Some protein surfaces ask a binder for two kinds of chemistry at once. This one sets a cluster of acidic side chains beside a greasy patch, so a binder has to answer negative charge with one part of itself and bury nonpolar surface with another. The target is a nucleotidyltransferase domain-containing protein from Archaea, a family whose acidic residues typically hold catalytic metal ions. The binder is a nanobody, a single antibody domain that usually reaches its target through three loops, CDR1, CDR2 and CDR3.

Everything below, poses and outcomes alike, was computed from modelled interfaces; nothing was measured in a lab.

Target sequence: MSKRKTSTISIKQMLEEIKTRLVSTFDPKKIILFGSYAWGDPREASDLDLYIIMKSADPPHRRTVKVVDILWDLLEEQDMDILVVTPEELETQLHKGDPFVKEIIERGEILYERDNE

Starting nanobody: EVQLVESGGGQVETGGSLRLSCQASGSVSSILVMAWFRQRPGKEREFVATIRISSGSTTYGSSVKGRFTISRDNAKSTVYLQMNSLKPEDTAVYYCYAYLPGGFSWGQGTQVTVSS

Folding the sequences together gives this model.
């Protein structure tokens, strides 16, 4: 494998690699790209903002650490801002009309969605 | 339970500047993201800017990018919105927002009026 070829990895390739690792490691319900890459102007080399919905018994801080641990090498090439929520937390916030979560769900780009109920 | 108090709104001429503040109290250590939203006359509440509390990473709505800057002072549990090059279209009620695990909070809002 040539190490030189990975120095020019595109954002599209980066997102596919992120998706593959998250799915295989955490079995998430959904992965959504939001923020500048989805809502704003990505030409300014903004962070990738990821909203990950998955079951977890961990407090939110620890969820983020676990995700960062499997994306560490990609973080050397691209800054990311990661939010991890449980399906229950998402349901609660949508029920309460959380406008931030509403923007993510309505205007975010779905990178992955699990098919089962 | 987080309470948010905005300040710094008012009237300003086109091209002017204002700085909004939002001070959080209560369970502030649980806050993951703080943001500003605004509601322009006749419009729904819309996203303006976010800041991730732990990292300082920021995101902006396209209509304000380059003119507005969100920042934080974690020691004071406060975020700011520096608004430069203001336009009449920026006239709105600006709301502070805090995202926490399983919940969120709004401030009461502060009016910004930009006159031509």
């Amino acid at each position: 494998m040539s190490k030189r070829k990975t120095s020019t990895i595109s954002i599209k390739q980066m997102l596919e690699e992120i998706k593959t690792r998250l799915v295989s490691t955490f079995d998430p319900k959904k992965i959504i790209l939001f923020g500048s890459y989805a809502w704003g102007d990505p030409r300014e080399a903004s962070d990738l903002d990821l909203y990950i919905i998955m079951k977890s018994a961990d407090p939110p801080h620890r969820r983020t650490v676990k995700v960062v641990d499997i994306l560490w090498d990609l973080l050397e090439e691209q800054d990311m801002d990661i939010l991890v929520v449980t399906p229950e937390e998402l349901e609660t916030q949508l029920h309460k009309g959380d406008p931030f979560v509403k923007e993510i769900i309505e205007r975010g780009e779905i990178l992955y969605e699990r098919d089962n109920e | 339970e987080v309470q948010l108090v905005e300040s710094g709104g008012g009237q300003v001429e086109t091209g002017g500047s204002l700085r909004l503040s939002c001070q959080a109290s209560g369970s502030v250590s649980s806050i993951l993201v703080m943001a500003w939203f605004r509601q322009r006359p006749g419009k729904e509440r819309e996203f303006v800017a976010t800041i991730r509390i732990s990292s300082g990473s920021t995101t902006y709505g396209s209509s304000v990018k380059g003119r507005f800057t969100i920042s934080r002072d974690n020691a004071k549990s406060t975020v700011y919105l520096q608004m430069n090059s203001l336009k009449p279209e920026d006239t709105a009620v600006y709301y502070c927002y805090a995202y926490l695990p399983g919940g969120f909070s709004w401030g009461q809002g502060t009016q910004v009026t930009v006159s031509s």

Numbering simply counts along each chain. On the target, D47, D49 and D81 supply the negative charge, while L83, V85, P99 and F100 supply much of the greasy surface. Q93, K96 and D98 add polar groups nearby. The starting nanobody had no reliably modelled pose, so its contacts were unknown. It served as the first template, the design against which each new variant was compared.

## Trial 1: T59A

T59 sits in CDR2 of the binder. The edit trimmed a small polar side chain to a methyl group. With no dependable pose for the template, there was no telling what T59 touched.

Our model suggests that T59A hinders recognition of the target, by a plain margin. The template stayed as it was. The variant had no trustworthy pose either, so the contacts offer no explanation.

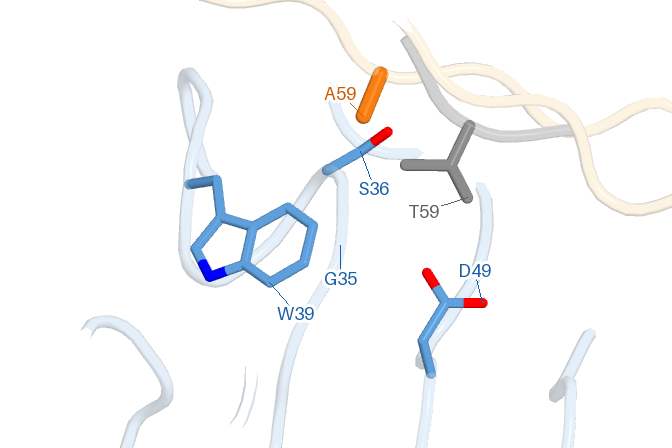
T59A in the binder, with the old side chain in gray, the new one in orange and target residues G35, S36, W39 and D49 in blue. These views use one predicted model apiece and draw its polar contacts as dashes; the description keeps to bonds found in a majority of the models.

## Trial 2: Y99S

Y99 lies in CDR3. Serine kept a hydroxyl but gave up the aromatic ring. Here too, the old residue's contacts were unknown.

Entry note: the Y99S variant of this binder was predicted to bind the target less tightly than the template, again by a plain margin, and was set aside. Its pose was also unresolved. Losing a large aromatic surface might have mattered, but no contacts were available to test that idea.

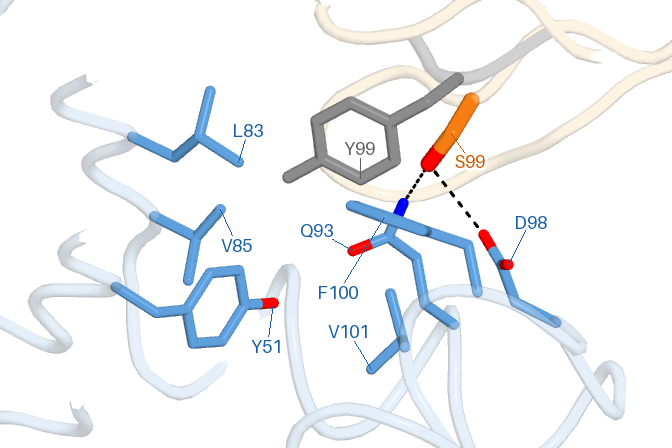
Y99S in the binder, near target residues L83, Q93, D98, F100 and V101.

## Trial 3: L32Q and S57N

This trial paired an edit in CDR1 with one in CDR2. L32Q replaced a greasy side chain with a polar amide, and S57N replaced a short polar side chain with a longer one. Neither old residue had a known partner.

Once L32Q and S57N were introduced, the predicted interaction between this binder and the target strengthened clearly. Both edits were carried forward into the template.

The model now gave a usable pose. The binder's Q32 packed against the target's L83, while N57 hydrogen-bonded to D47 and D81 and rested against D47. A likely reason is that the amide of N57 suits these acidic partners, though the edits arrived together and cannot be credited separately.

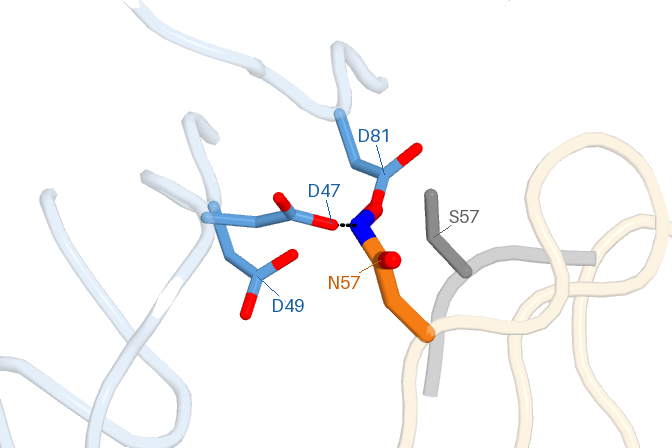
S57N in the binder, facing target residues D47, D49 and D81.

## Trial 4: Q32I and N57Y

The same positions changed again. In the template, Q32 lay against L83, and N57 made its hydrogen bonds to D47 and D81. Q32I brought back a greasy side chain, and N57Y swapped the compact amide for a bulky aromatic ring.

Relative to the template, Q32I with N57Y was predicted to weaken the association with the target by a large margin. The template kept Q32 and N57.

No dependable contacts remained in the variant. Tyrosine's bulk may fit poorly where a small amide had met the acids, but Q32I could share the blame.

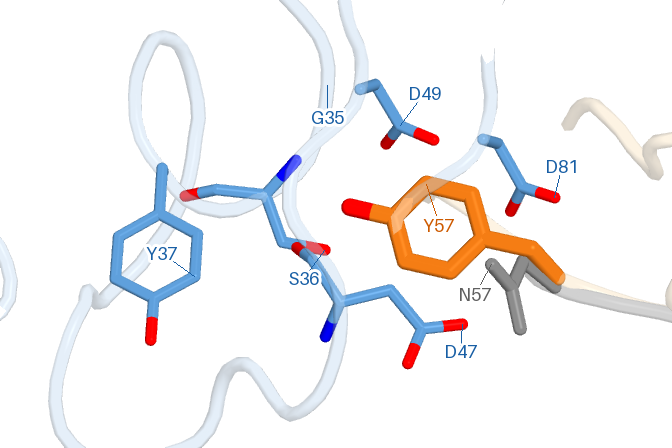
N57Y laid onto the earlier design's pose, near target residues D47, D49 and D81.

## Trial 5: V33P and Y99S

V33, in CDR1, packed on the target's F100. Y99, in CDR3, spread over L83, Q93, F100 and V101. The edits put proline at the first position and serine at the second.

Tagged V33P and Y99S, the binder was now predicted to bind the target much less readily. Neither edit entered the template.

The modelled pose was lost. Both old residues had touched F100, so the pair disturbed one shared area, but this trial could not say which edit did the damage.

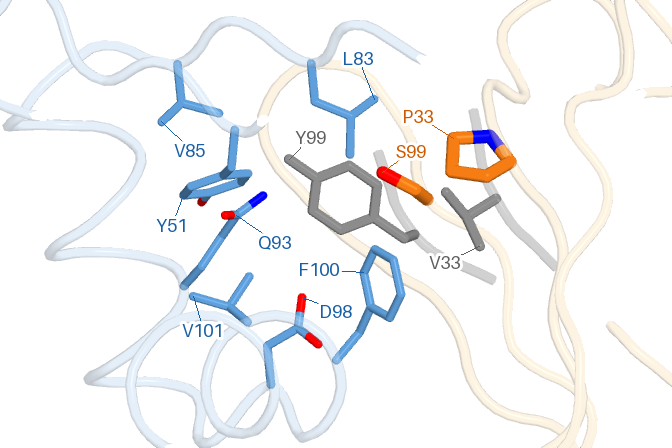
V33P and Y99S in the binder, near target residues L83, Q93, D98, F100 and V101.

## Trial 6: Y97I

Y97 in CDR3 did two jobs in the template: it hydrogen-bonded to the target's D98 and packed on D98, P99 and F100. Isoleucine kept greasy bulk but had neither the ring nor the hydroxyl.

Our model suggests that Y97I strongly hinders recognition of the target. The template retained Y97.

No confident contacts survived. The probable reason is that isoleucine cannot form a side-chain hydrogen bond to D98.

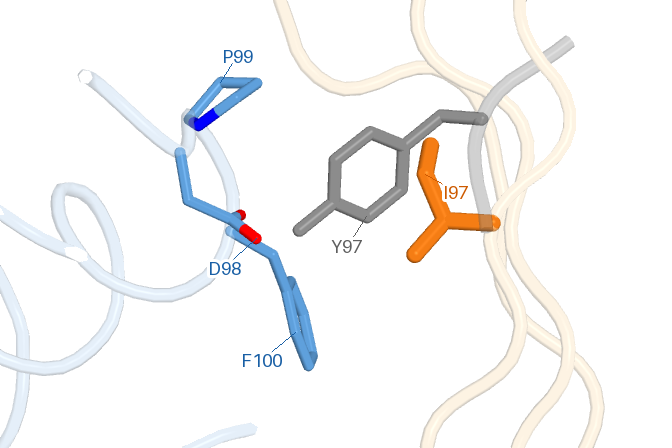
Y97I in the binder, beside target residues D98, P99 and F100.

## Trial 7: L100S

L100, also in CDR3, met the target through its backbone, which hydrogen-bonded to Q93. The edit exchanged a greasy side chain for a small polar one.

Entry note: the L100S variant of this binder was predicted to bind the target about as tightly as the template. The template kept L100.

S100 made the same backbone hydrogen bond to Q93. That fits the result: the side chain changed, but the contact did not depend on it.

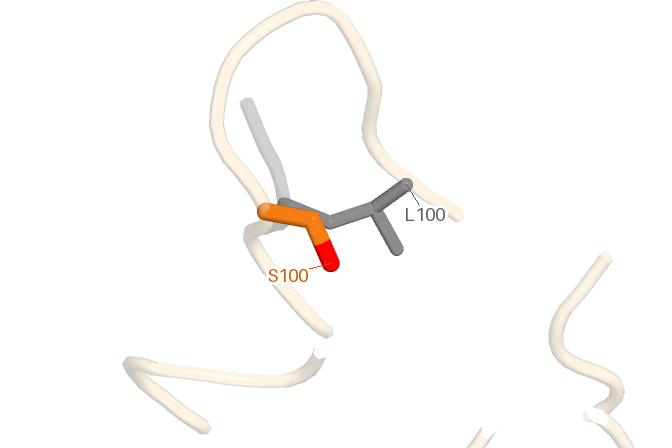
L100S in the binder, with no target residue close enough to be drawn.

## Trial 8: Y99F and F104Y

These CDR3 edits removed a hydroxyl at one position and added one at another, leaving both rings in place. Y99 packed on L83, Q93, F100 and V101; F104 packed on K96, G97 and D98.

Once Y99F and F104Y were introduced, the predicted interaction between this binder and the target weakened greatly. Both were dropped.

The variant had no reliable pose. The old contacts were mostly packing, which phenylalanine and tyrosine can both provide, so they do not explain so large a loss.

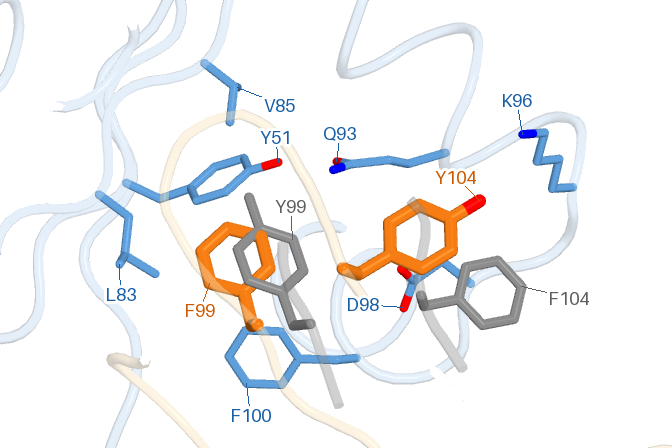
Y99F and F104Y in the binder, near target residues L83, Q93, K96, D98 and F100.

## Trial 9: S55N and Y99R

S55 in CDR2 hydrogen-bonded to the target's D81, while Y99 still covered L83, Q93, F100 and V101. The edits lengthened the first side chain and gave the second a positive charge.

Relative to the template, S55N with Y99R was predicted to weaken the association with the target by a large margin. The template was unchanged.

No settled contacts replaced the old ones. Arginine's charge is a plausible mismatch for the nonpolar L83, F100 and V101, but S55N was not tested apart from it.

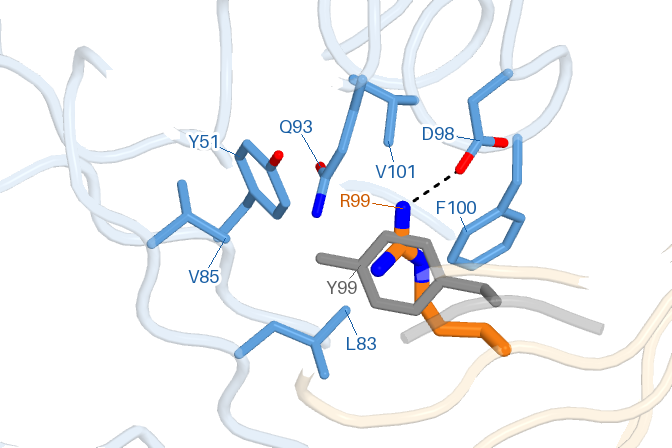
Y99R in the binder, near target residues L83, Q93, D98, F100 and V101.

## Trial 10: G102L

G102 in CDR3 has no side chain, and its backbone hydrogen-bonded to the target's Q93. Leucine added greasy bulk at that spot.

Tagged G102L, the binder was now predicted to bind the target less readily, by a plain margin. Glycine stayed in the template.

The pose could no longer be trusted. Leucine's extra size probably crowded a place where the backbone itself approached the target.

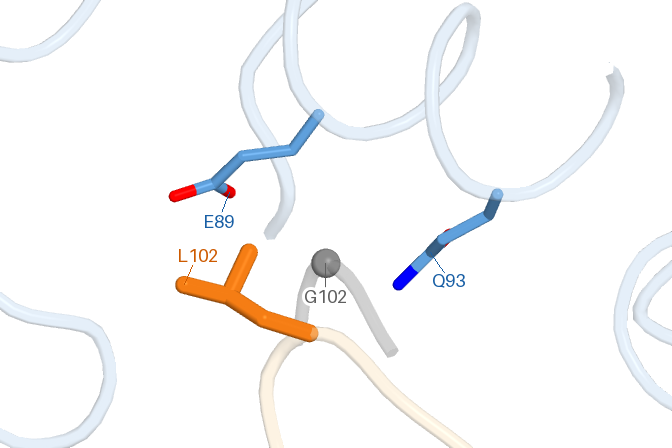
G102L in the binder, close to target residues E89 and Q93.

## Trial 11: V33R and R52L

This pair placed a positive charge in CDR1 and removed one from CDR2. V33 packed on the target's F100, and R52 packed on D81.

Our model suggests that V33R with R52L strongly hinders recognition of the target. The template kept V33 and R52.

Neither new residue had a dependable contact. Leucine cannot offer the positive charge that suits D81, which may account for part of the loss; V33R may account for the rest.

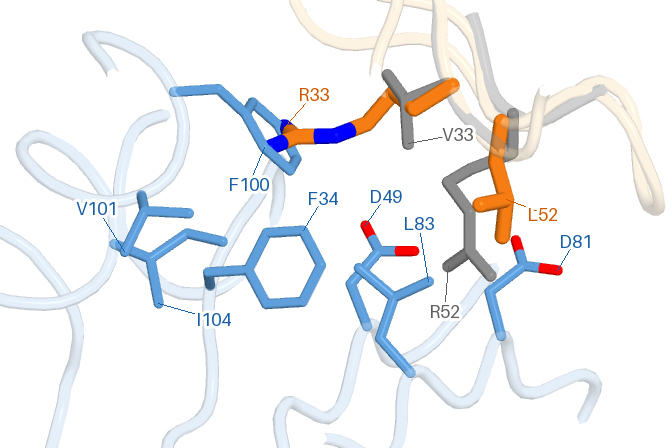
V33R and R52L laid onto the earlier design's pose, near target residues F34, D49, D81, L83 and F100.

## Trial 12: Y99S

Here Y99S was tried alone on the template carrying Q32 and N57. As before, Y99 packed on L83, Q93, F100 and V101.

Entry note: the Y99S variant of this binder was predicted to bind the target more tightly than the template, by a plain margin. S99 was carried forward.

The new serine hydrogen-bonded to Q93 and D98. Nearby, Y97 gained a hydrogen bond to the backbone of F100 but lost its packing on D98, S55 came to pack on D81, and P101 on V85. A small polar side chain probably suits Q93 and D98 here. The same edit had looked unfavorable in the starting design, so its value depended on context. Its success alone also points to V33P, or the combination, as the trouble in trial 5.

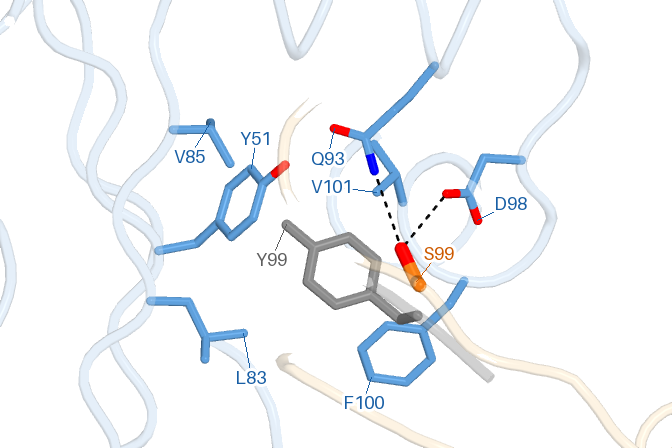
Y99S in the binder, near target residues L83, Q93, D98, F100 and V101.

## Trial 13: G102L

Leucine returned to position 102, now alongside S99. G102 still hydrogen-bonded to Q93 through its backbone.

Once G102L was introduced, the predicted interaction between this binder and the target weakened greatly. The template kept glycine.

Again, no reliable pose remained. Added bulk is the likeliest problem, as in the earlier test of this edit.

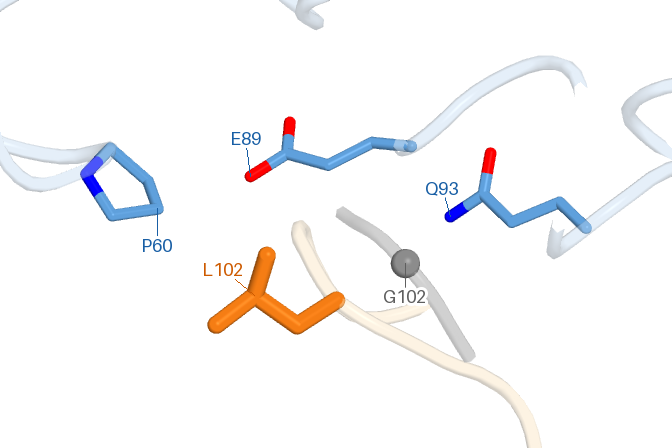
G102L in the binder, near target residues P60, E89 and Q93.

## Trial 14: V33T and T50V

V33 packed on F100, while T50 in CDR2 had no steady contact with the target. The edits made position 33 more polar and position 50 more greasy.

Relative to the template, V33T with T50V was predicted to weaken the association with the target by a large margin. Both were rejected.

The variant's contacts were unresolved. Threonine's hydroxyl may suit F100 less well than valine's nonpolar surface, but T50V cannot be ruled out as a cause.

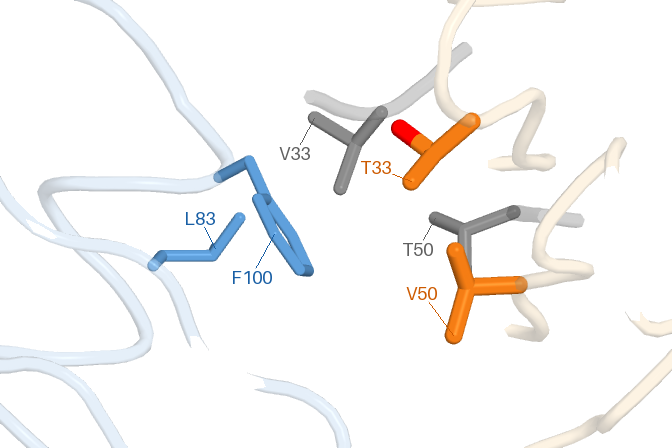
V33T and T50V in the binder, near target residues L83 and F100.

## Trial 15: Y97F and G102A

Y97 hydrogen-bonded to D98 and to the backbone of F100, and packed on P99 and F100. G102 kept its backbone hydrogen bond to Q93. The edits removed one hydroxyl and added one methyl group.

Tagged Y97F and G102A, the binder was now predicted to bind the target much less readily. The template held on to Y97 and G102.

No trustworthy contacts were left. Phenylalanine keeps the ring but cannot make tyrosine's side-chain hydrogen bonds, a likely cost, though G102A may have contributed.

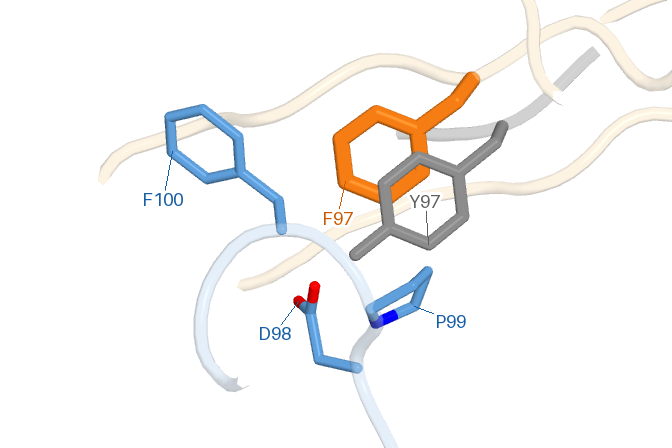
Y97F in the binder, beside target residues D98, P99 and F100.

## Trial 16: R52N and G102H

R52 now formed salt bridges with D49 and D81 and packed on F34 and D81. G102 hydrogen-bonded to Q93 through its backbone. Asparagine removed the positive charge at 52, and histidine added a ring at 102.

Our model suggests that R52N with G102H strongly hinders recognition of the target. Neither edit was kept.

The pose was lost. Asparagine is polar but uncharged, so it cannot replace those salt bridges; the added bulk at 102 is another possible cause.

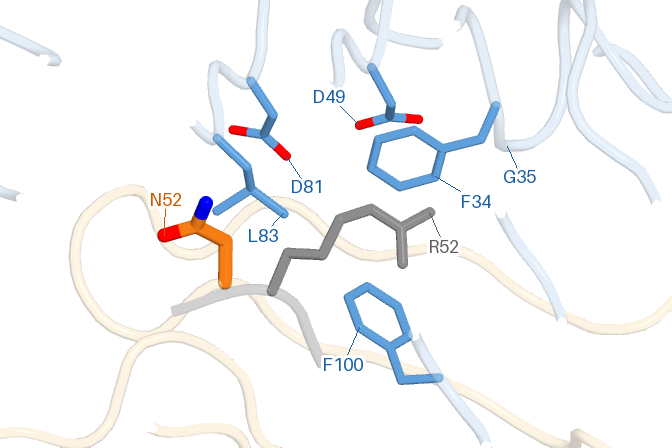
R52N in the binder, near target residues F34, D49, D81 and F100.

## Trial 17: T58A and G103A

T58 in CDR2 had no steady contact with the target. G103 in CDR3 hydrogen-bonded to Q93 through its backbone. Both became alanine.

Entry note: the T58A and G103A variant of this binder was predicted to bind the target more tightly than the template, by a plain margin. Both edits were carried forward.

A58 still lacked a steady contact, and A103 kept the backbone hydrogen bond to Q93. The listed contacts therefore do not explain the gain, and the edits were not separated.

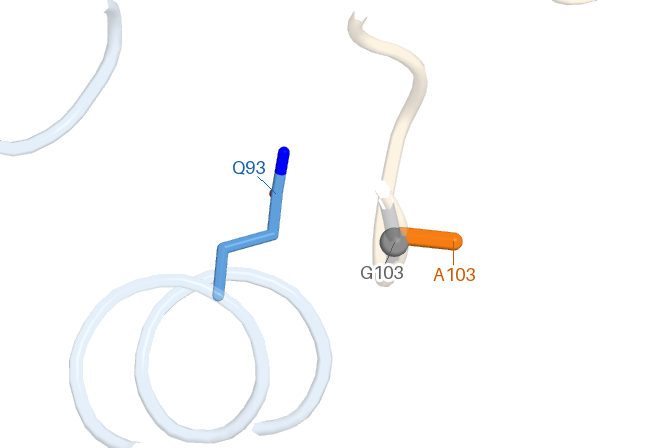
G103A in the binder, beside target residue Q93.

## What this target wants from a binder

The best design overall was the one from trial 17, carrying L32Q, S57N, T58A, Y99S and G103A. It was predicted to be far better than the start, with a confidently modelled interface.

Final nanobody: EVQLVESGGGQVETGGSLRLSCQASGSVSSIQVMAWFRQRPGKEREFVATIRISSGNATYGSSVKGRFTISRDNAKSTVYLQMNSLKPEDTAVYYCYASLPGAFSWGQGTQVTVSS

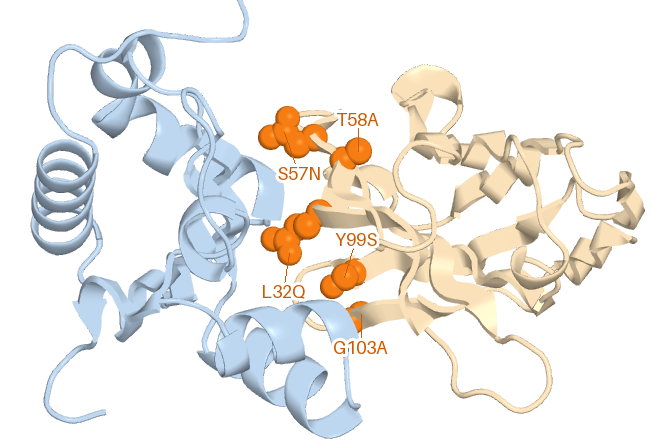
The whole final complex, with the target in pale blue, the binder in pale orange and the side chains that differ from the start shown as orange spheres.

For the acidic side of the site, the predictions favor a positive charge at binder position 52, where R52 pairs with the target's D49 and D81. Both replacements lost that charge and fared badly, though each had a partner edit. Small polar residues fit around it: N57 reaches D47, and S54 reaches D81.

For the greasy side, they favor a compact nonpolar residue at 33 against F100, and tyrosine at 97, whose ring packs on P99 and F100 while its hydroxyl can hydrogen-bond. Isoleucine at 97 failed alone; phenylalanine failed in company. F104 also packs here, but its one replacement came with another edit.

Along Q93, the backbone of CDR3 does much of the work. Glycine at 102 is the safest choice, since leucine lost in both tests. Position 103 accepted alanine, and 100 tolerated serine in an earlier template. Serine at 99 is favored once Q32 and N57 are in place, but not in the original design.

The main things to avoid are bulk at 102, loss of positive charge at 52 and loss of tyrosine at 97. These remain computed preferences, and whether the final design truly binds is unknown.